Designing a nanobody against ribosomal protein bS20

The surface this nanobody covers is mostly helical, with arginine and lysine side chains set among a tyrosine, an aspartate and several nonpolar residues. It belongs to small ribosomal subunit protein bS20 from Bartonella quintana.

Target sequence: MANTPSAQKAVRKVAARTQINRARRSRVRAFMRKFYDALAGGDKVSAEVAFKNFEPEIMRAVSKGVFHKNTAARKVSRLAKRLKALSV

Starting nanobody: QVQLQESGGGLVQPGGSLRLSCAASGFTDDDLSDSWVRQAPGEGREWVSSIQTDDGSRYYADSVKGRFTIARDNVKNTLYLLMDSLKSDDTAVYYCARFDFDSVDISWGQGTQVTVSS

The predicted pose of the binder on its target:
């Protein structure tokens, strides 16, 4: 029943888009991880670099529909606050 | 809100081994990065290792590669750091930390002392 040619084409389309979106999500997480690791180690310079790389990546993911705009804005705002709080 | 508690620290001779544990209370999902961070007396903090819960990817500082292994037991909600070939430079208080990618929250443990001396 679910194996019509049309249904099989739709499954392949969804699978391909899912793989692309997973790669985009993983890239955003990689920059967040680098930010967090630098922040945890008190390395403000590295944390600033990671934050500067994170912003355009999450905004690109918003434009591709991986994250909602409001979710991305919240994450950016929260990371910025943590960076500002780092005294060393 | 997660609470983290480290254990397993102690006094060990150079070349020795220790296993640190970090028990976490609260929920675990696939959107976390759990980390070990250390601070030697009079020094700044140094990131040691991280593990992501979504795919189990592990990351290490160059100073510990090949000697330390990070691991996580998802059933027990416990993070481990297996430390081999310990050196005096590894003497520090070791903290676990949890970063939630979704909420952007950071939680810290209280720390456990590791002392490596001859």
């Amino acid at each position: 029943m679910a194996n019509t040619p049309s249904a099989q084409k739709a499954v392949r389309k969804v699978a391909a888009r899912t793989q692309i979106n997973r790669a985009r999500r993983s890239r955003v997480r990689a920059f967040m991880r680098k930010f967090y690791d630098a922040l945890a180690g008190g390395d403000k310079v590295s944390a600033e670099v990671a934050f500067k790389n994170f912003e355009p990546e999450i905004m690109r993911a918003v434009s591709k529909g991986v994250f909602h705009k409001n979710t991305a804005a919240r994450k950016v705002s929260r990371l910025a606050k943590r960076l500002k709080a780092l005294s060393v | 809100q997660v609470q983290l508690q480290e254990s397993g620290g102690g006094l060990v001779q150079p070349g020795g081994s220790l296993r640190l544990s970090c028990a976490a209370s609260g929920f675990t999902d696939d959107d976390l990065s759990d980390s070990w961070v250390r601070q030697a007396p009079g020094e700044g903090r140094e990131w040691v290792s991280s593990i992501q819960t979504d795919d189990g990817s592990r990351y290490y500082a160059d100073s510990v590669k090949g000697r330390f292994t990070i691991a996580r037991d998802n059933v027990k909600n416990t993070l481990y750091l297996l430390m081999d070939s310990l050196k005096s430079d590894d003497t520090a208080v070791y903290y676990c930390a949890r970063f939630d990618f979704d909420s952007v929250d950071i939680s810290w443990g209280q720390g456990t002392q590791v002392t490596v001396s001859s």

Every structure here is computed, and every outcome is drawn from those models without any measurement. Numbering runs sequentially along each chain and follows no antibody scheme. Mutations are always in the binder and are made on the baseline, the best design so far, which changes only when a mutant outranks it.

Problem 1. In CDR3, F99 rests against target M32 and Y36, while F101 lies on target R29, M32 and R33 and has a backbone hydrogen bond with K75. What do F99I and F101Q do?

Solution. The pair is predicted to be strongly deleterious, and no reliable pose emerges. Glutamine may fit poorly at 101, though neither mutation is tested alone.

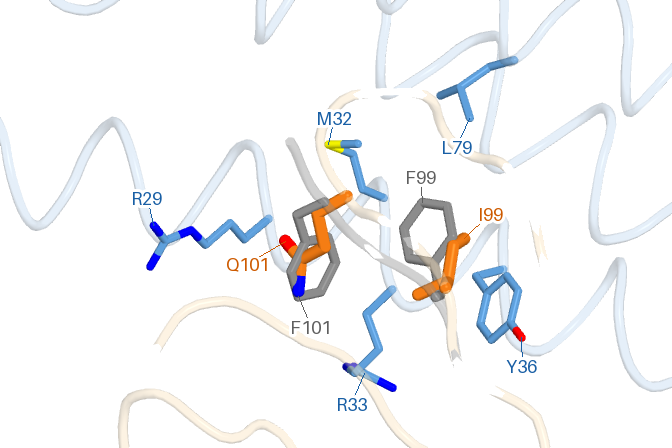
F101Q and F99I are overlaid on the baseline pose near target R29, M32, R33 and Y36, with old side chains gray, new ones orange and target residues blue. In every panel, a dashed line is a polar contact in that particular model; only those that persist from model to model count as bonds in the text.

Problem 2. Binder D105 forms a salt bridge with target R82, while R98 and S107 have no lasting contacts. How do R98Y, D105E and S107T fare?

Solution. They are predicted to be strongly deleterious, leaving the placement uncertain. Since D105E keeps its charge, the contacts offer little explanation.

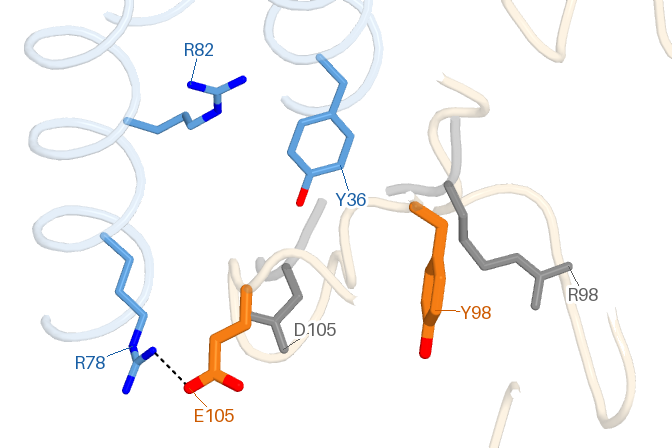
D105E and R98Y appear with target Y36, R78 and R82.

Problem 3. Binder F99 and F101 share target M32, while D102 and D105 pair with target K75 and R82. What follows from F99I, F101L, D102E and D105E?

Solution. A strongly deleterious effect is predicted, without a dependable pose. Charge is conserved, so altered packing or loop shape may be responsible.

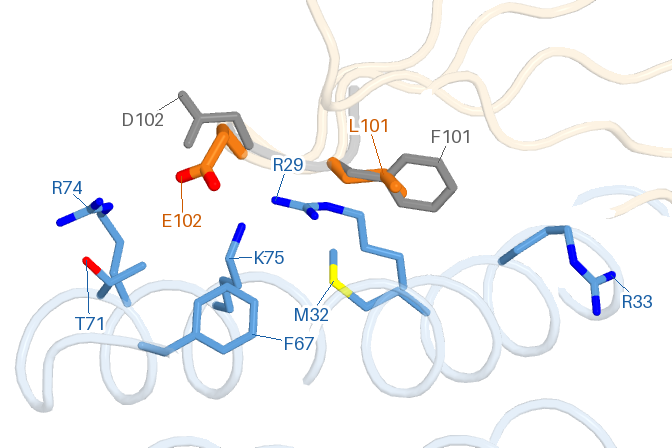
F101L and D102E are shown near target R29, M32, R33 and K75.

Problem 4. Binder Y59 touches target R33, V104 touches target K75, R78, L79 and R82, and I106 touches target Y36 and R82. What of Y59E, V104E and I106D, with R98V at a noncontacting position?

Solution. This mutant is predicted to be strongly deleterious and cannot be placed confidently. Carboxylates are probably costly to bury, even on a basic surface.

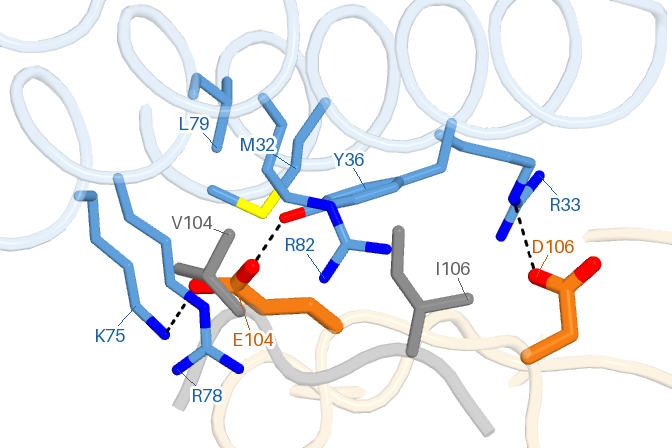
V104E and I106D appear with target Y36, K75, L79 and R82.

Problem 5. Binder Q52 hydrogen bonds to target R33, F101 covers target R29, M32 and R33, and D105 pairs with target R82. What do Q52Y, F101S and D105E do?

Solution. They are predicted to be beneficial and enter the baseline. Y52 lies against target R33 and hydrogen bonds to D37, S101 hydrogen bonds to target R29, and E105 keeps the salt bridge. Tyrosine plausibly helps by serving two neighbors with its ring and hydroxyl, but its share is not isolated.

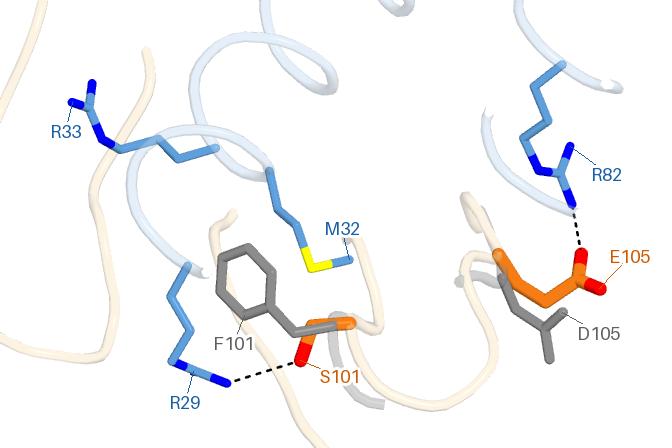
F101S and D105E are shown with target R29, M32, R33 and R82.

Problem 6. Binder F99 contacts target M32 and Y36, while D102 now only grazes target R74, K75 and R78. How do F99I and D102E fare?

Solution. The pair is predicted to be beneficial and is carried forward. I99 stays on target Y36, and E102 gains a salt bridge and backbone hydrogen bond with target R78, perhaps through its longer reach. Binder D55, S57 and Y59 gain polar contacts with target R33, while CDR1 loses contacts.

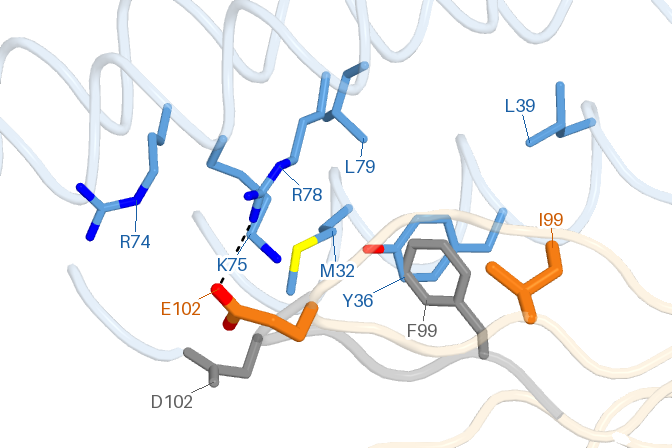
F99I and D102E appear with target M32, Y36, R74 and R78.

Problem 7. Binder I99 touches target Y36, E102 pairs with target R78, V104 rests on target L79 and R82, and E105 brushes that same R82. What follows from I99F, E102D, V104I and E105D?

Solution. The set is predicted to be strongly deleterious. The pose shifts, D102 lacks the bridge to target R78, and CDR2 loses bonds to target R33. Bulkier packing residues and shorter acids may together displace the binder.

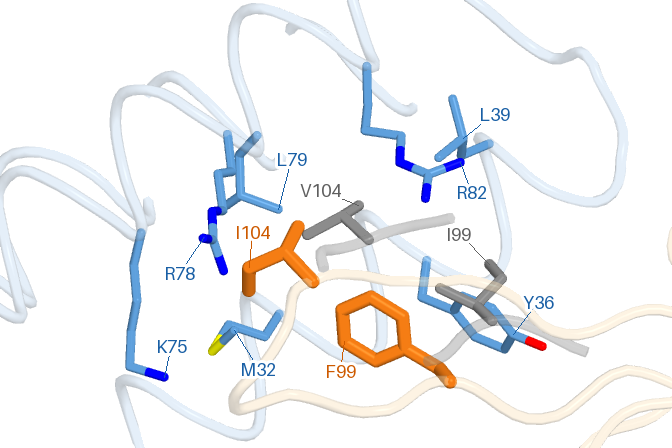
V104I and I99F are shown with target M32, Y36, L79 and R82.

Problem 8. Binder S57 hydrogen bonds to target R33, E102 pairs with target R78, and E105 skims target R82. What of S57Q, E102K and E105Q?

Solution. The predicted effect is strongly deleterious, with no trustworthy pose. Lysine at 102 probably turns attraction to the basic helix into repulsion.

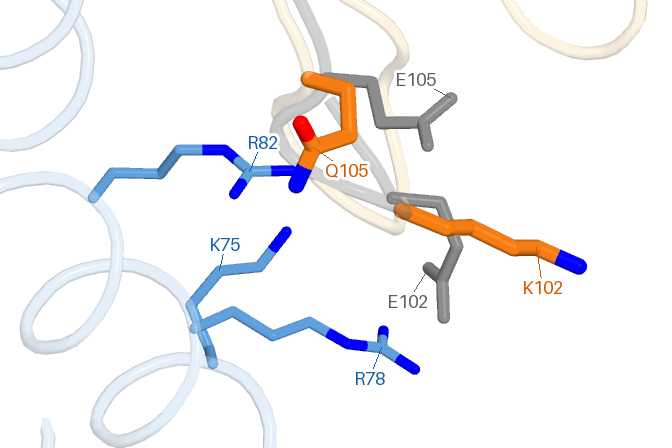
E102K and E105Q are overlaid on the baseline pose beside target K75, R78 and R82.

Problem 9. Binder D55 and Y59 engage target R33, I99 touches target Y36, and S101 has backbone hydrogen bonds with target Y36 and K75. What do D55F, Y59W, I99L and S101F do?

Solution. They are predicted to be strongly deleterious, and the pose is unresolved. A lost salt bridge and added bulk may both contribute.

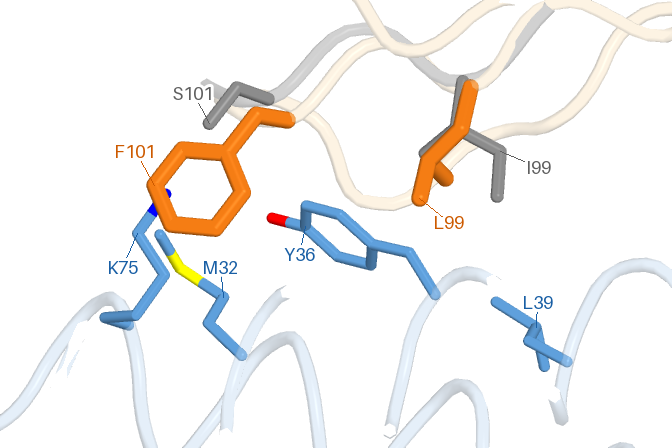
S101F and I99L are overlaid on the baseline pose near target M32, Y36 and K75.

Problem 10. Binder D54 and D55 both pair with target R33, and V104 sits against target L79 and R82. How do D54W, D55Q and V104E fare?

Solution. A strongly deleterious result is predicted, with no reliable placement. Likely costs are removing the acids around target R33 and putting a charge against target L79.

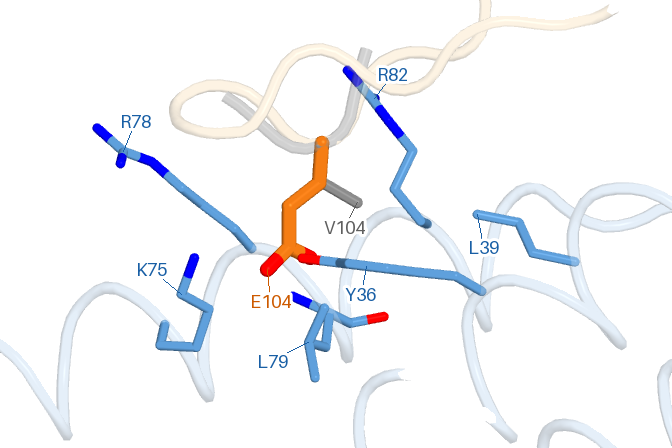
V104E is overlaid on the baseline pose among target Y36, R78, L79 and R82.

Problem 11. In CDR1, D29, L32 and D34 have no persistent target contacts, while binder S57 hydrogen bonds to target R33. What follows from D29S, L32F, D34L and S57A?

Solution. The mutant is predicted to be beneficial and becomes the baseline. The new CDR1 residues still make no steady contact, and A57 only brushes target R33. Contacts do not explain the gain, which might arise within the nanobody's own fold.

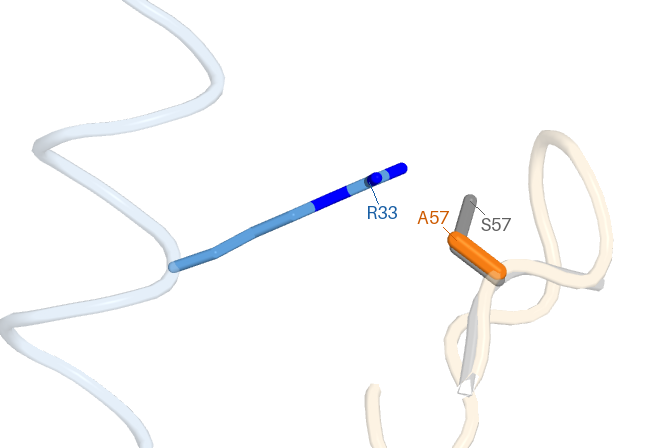
S57A is shown beside target R33.

Problem 12. Binder Y52 links target R33 and D37, S101 bonds with target Y36 and K75, E102 pairs with target R74 and R78, and V104 nestles among target Y36, R78, L79 and R82. What of Y52D, S101I, E102W and V104Y?

Solution. Together they are predicted to be strongly deleterious, giving no credible pose. Lost salt bridges, crowding and an acid facing target D37 are all plausible causes.

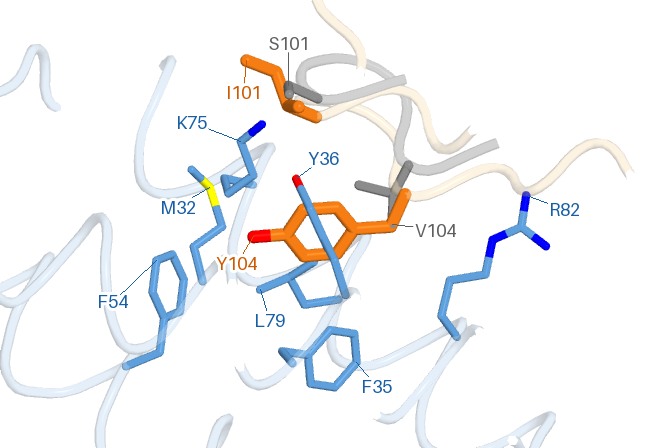
V104Y and S101I are overlaid on the baseline pose near target M32, Y36, K75 and L79.

Problem 13. Binder S50 hydrogen bonds to target D37, I99 rests on target Y36, and S103 grazes target R78. What do S50D, I99N and S103A do?

Solution. They are predicted to be strongly deleterious, with placement uncertain. D50 may repel target D37, and asparagine offers target Y36 less nonpolar surface.

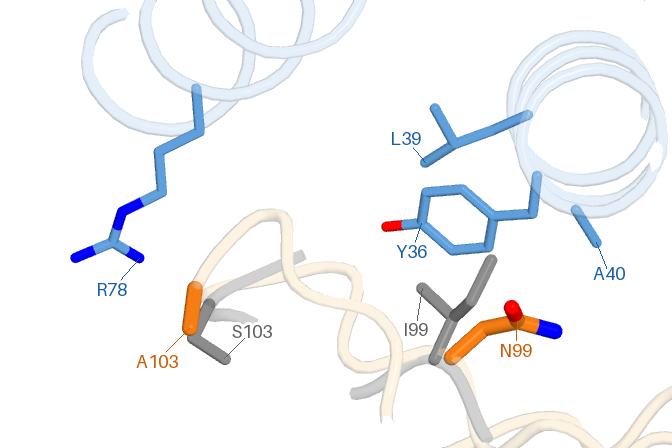
I99N and S103A are overlaid on the baseline pose near target Y36, L39 and R78.

Problem 14. Binder S50 and Y52 bond to target D37, Y52 and D55 engage target R33, and I99 meets target Y36. How do S50E, Y52N, D55E and I99L fare?

Solution. The predicted effect is strongly deleterious, and no pose is dependable. An acid at 50 is again suspect, as is losing the ring at 52.

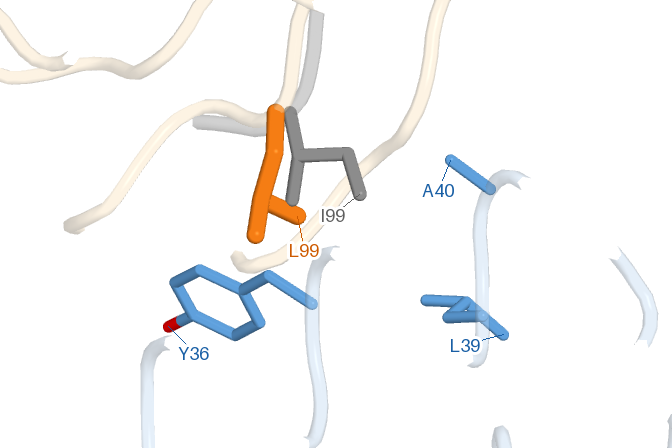
I99L is overlaid on the baseline pose beside target Y36, L39 and A40.

Problem 15. Binder Y59 lies against and hydrogen bonds to target R33, while V104 contacts target Y36, R78, L79 and R82. What follows from Y59D and V104Y?

Solution. The pair is predicted to be strongly deleterious. D59 pairs with target K34 but sits near the like charge of target D37. Y104 reaches further, to target M32 and K75, while binder Y52 and S101 lose backbone bonds. Repulsion and crowding may outweigh the added contacts.

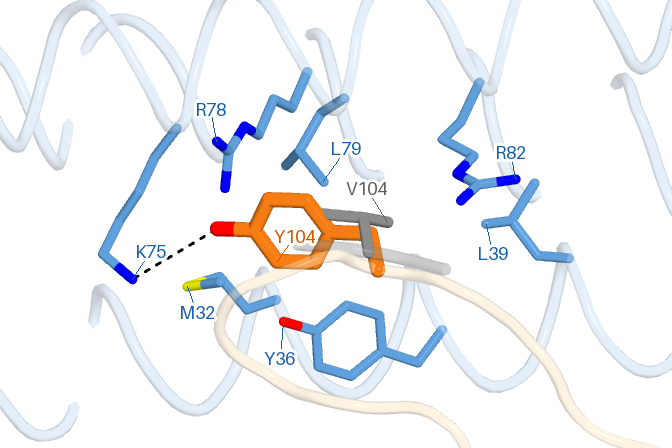
V104Y appears among target M32, Y36, K75, L79 and R82.

Problem 16. Binder I99 touches target Y36, and E102 bridges target R74 and R78. What do I99F and E102D do?

Solution. This reversal is predicted to be strongly deleterious. F99 still meets target Y36, but D102 keeps a salt bridge only with target R74. The pose shifts, pulling binder W47 and S50 off target D37 and binder V37 off target A40. I99 and E102 together appear to help seat the whole nanobody.

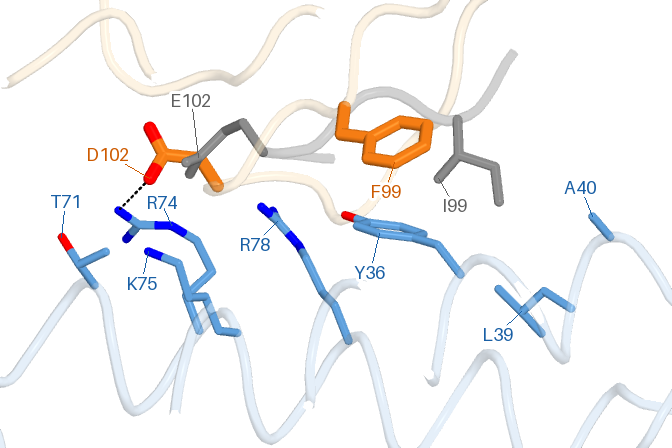
E102D and I99F are shown with target Y36, A40, R74 and R78.

Problem 17. Binder A57 skims target R33, Y59 bonds to that arginine, and I99 rests on target Y36. What of A57V, Y59K and I99Q?

Solution. The mutant is predicted to be deleterious. V57 remains peripheral, K59 trades target R33 for a salt bridge with D37, and Q99 hydrogen bonds to target R82 and the Y36 backbone. These gains apparently fail to offset the losses, which include binder V104's packing against target Y36.

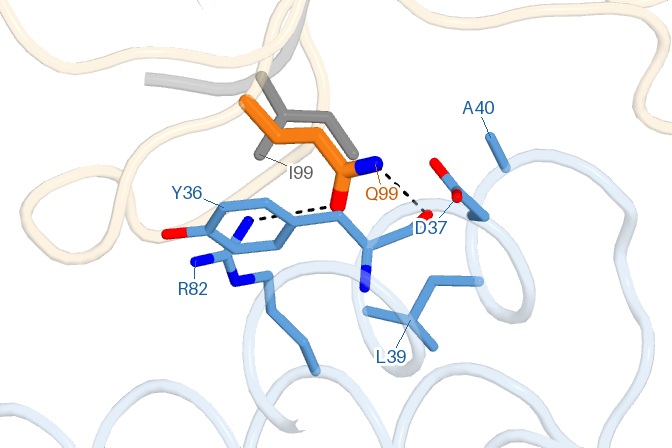
I99Q appears with target Y36, D37 and R82.

The best design is mutant 11, predicted to be far better than the start. It carries D29S, L32F, D34L, Q52Y, S57A, F99I, F101S, D102E and D105E.

Final nanobody: QVQLQESGGGLVQPGGSLRLSCAASGFTSDDFSLSWVRQAPGEGREWVSSIYTDDGARYYADSVKGRFTIARDNVKNTLYLLMDSLKSDDTAVYYCARIDSESVEISWGQGTQVTVSS

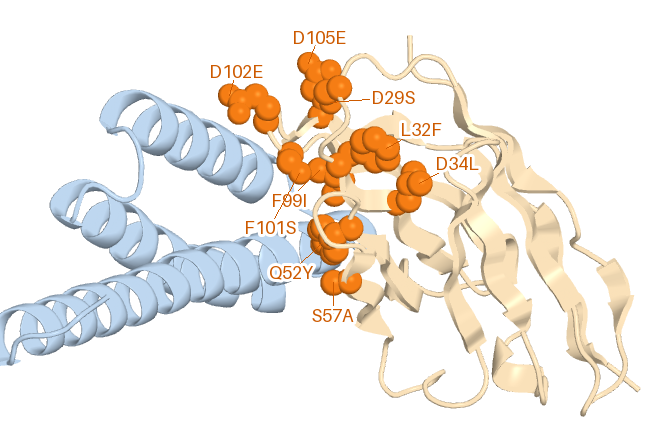
The final complex shows the target in pale blue and the binder in pale orange, with side chains that differ from the start as orange spheres.

The predictions favor a binder that surrounds target R33 with tyrosines at 52 and 59 and aspartates at 54 and 55, while offering target D37 the neutral hydroxyls of S50 and Y52. In CDR3 they favor isoleucine at 99 against target Y36, a small serine at 101, a glutamate at 102 that reaches target R74 and R78, and a compact valine at 104 beside target L79. Framework residues V37, R45, W47 and W108 cover target D37, A40 and G41.

The models disfavor acids facing target D37, positive charge at 102, and charge or extra bulk at 104. Because every mutant combines mutations, each of these preferences remains an inference.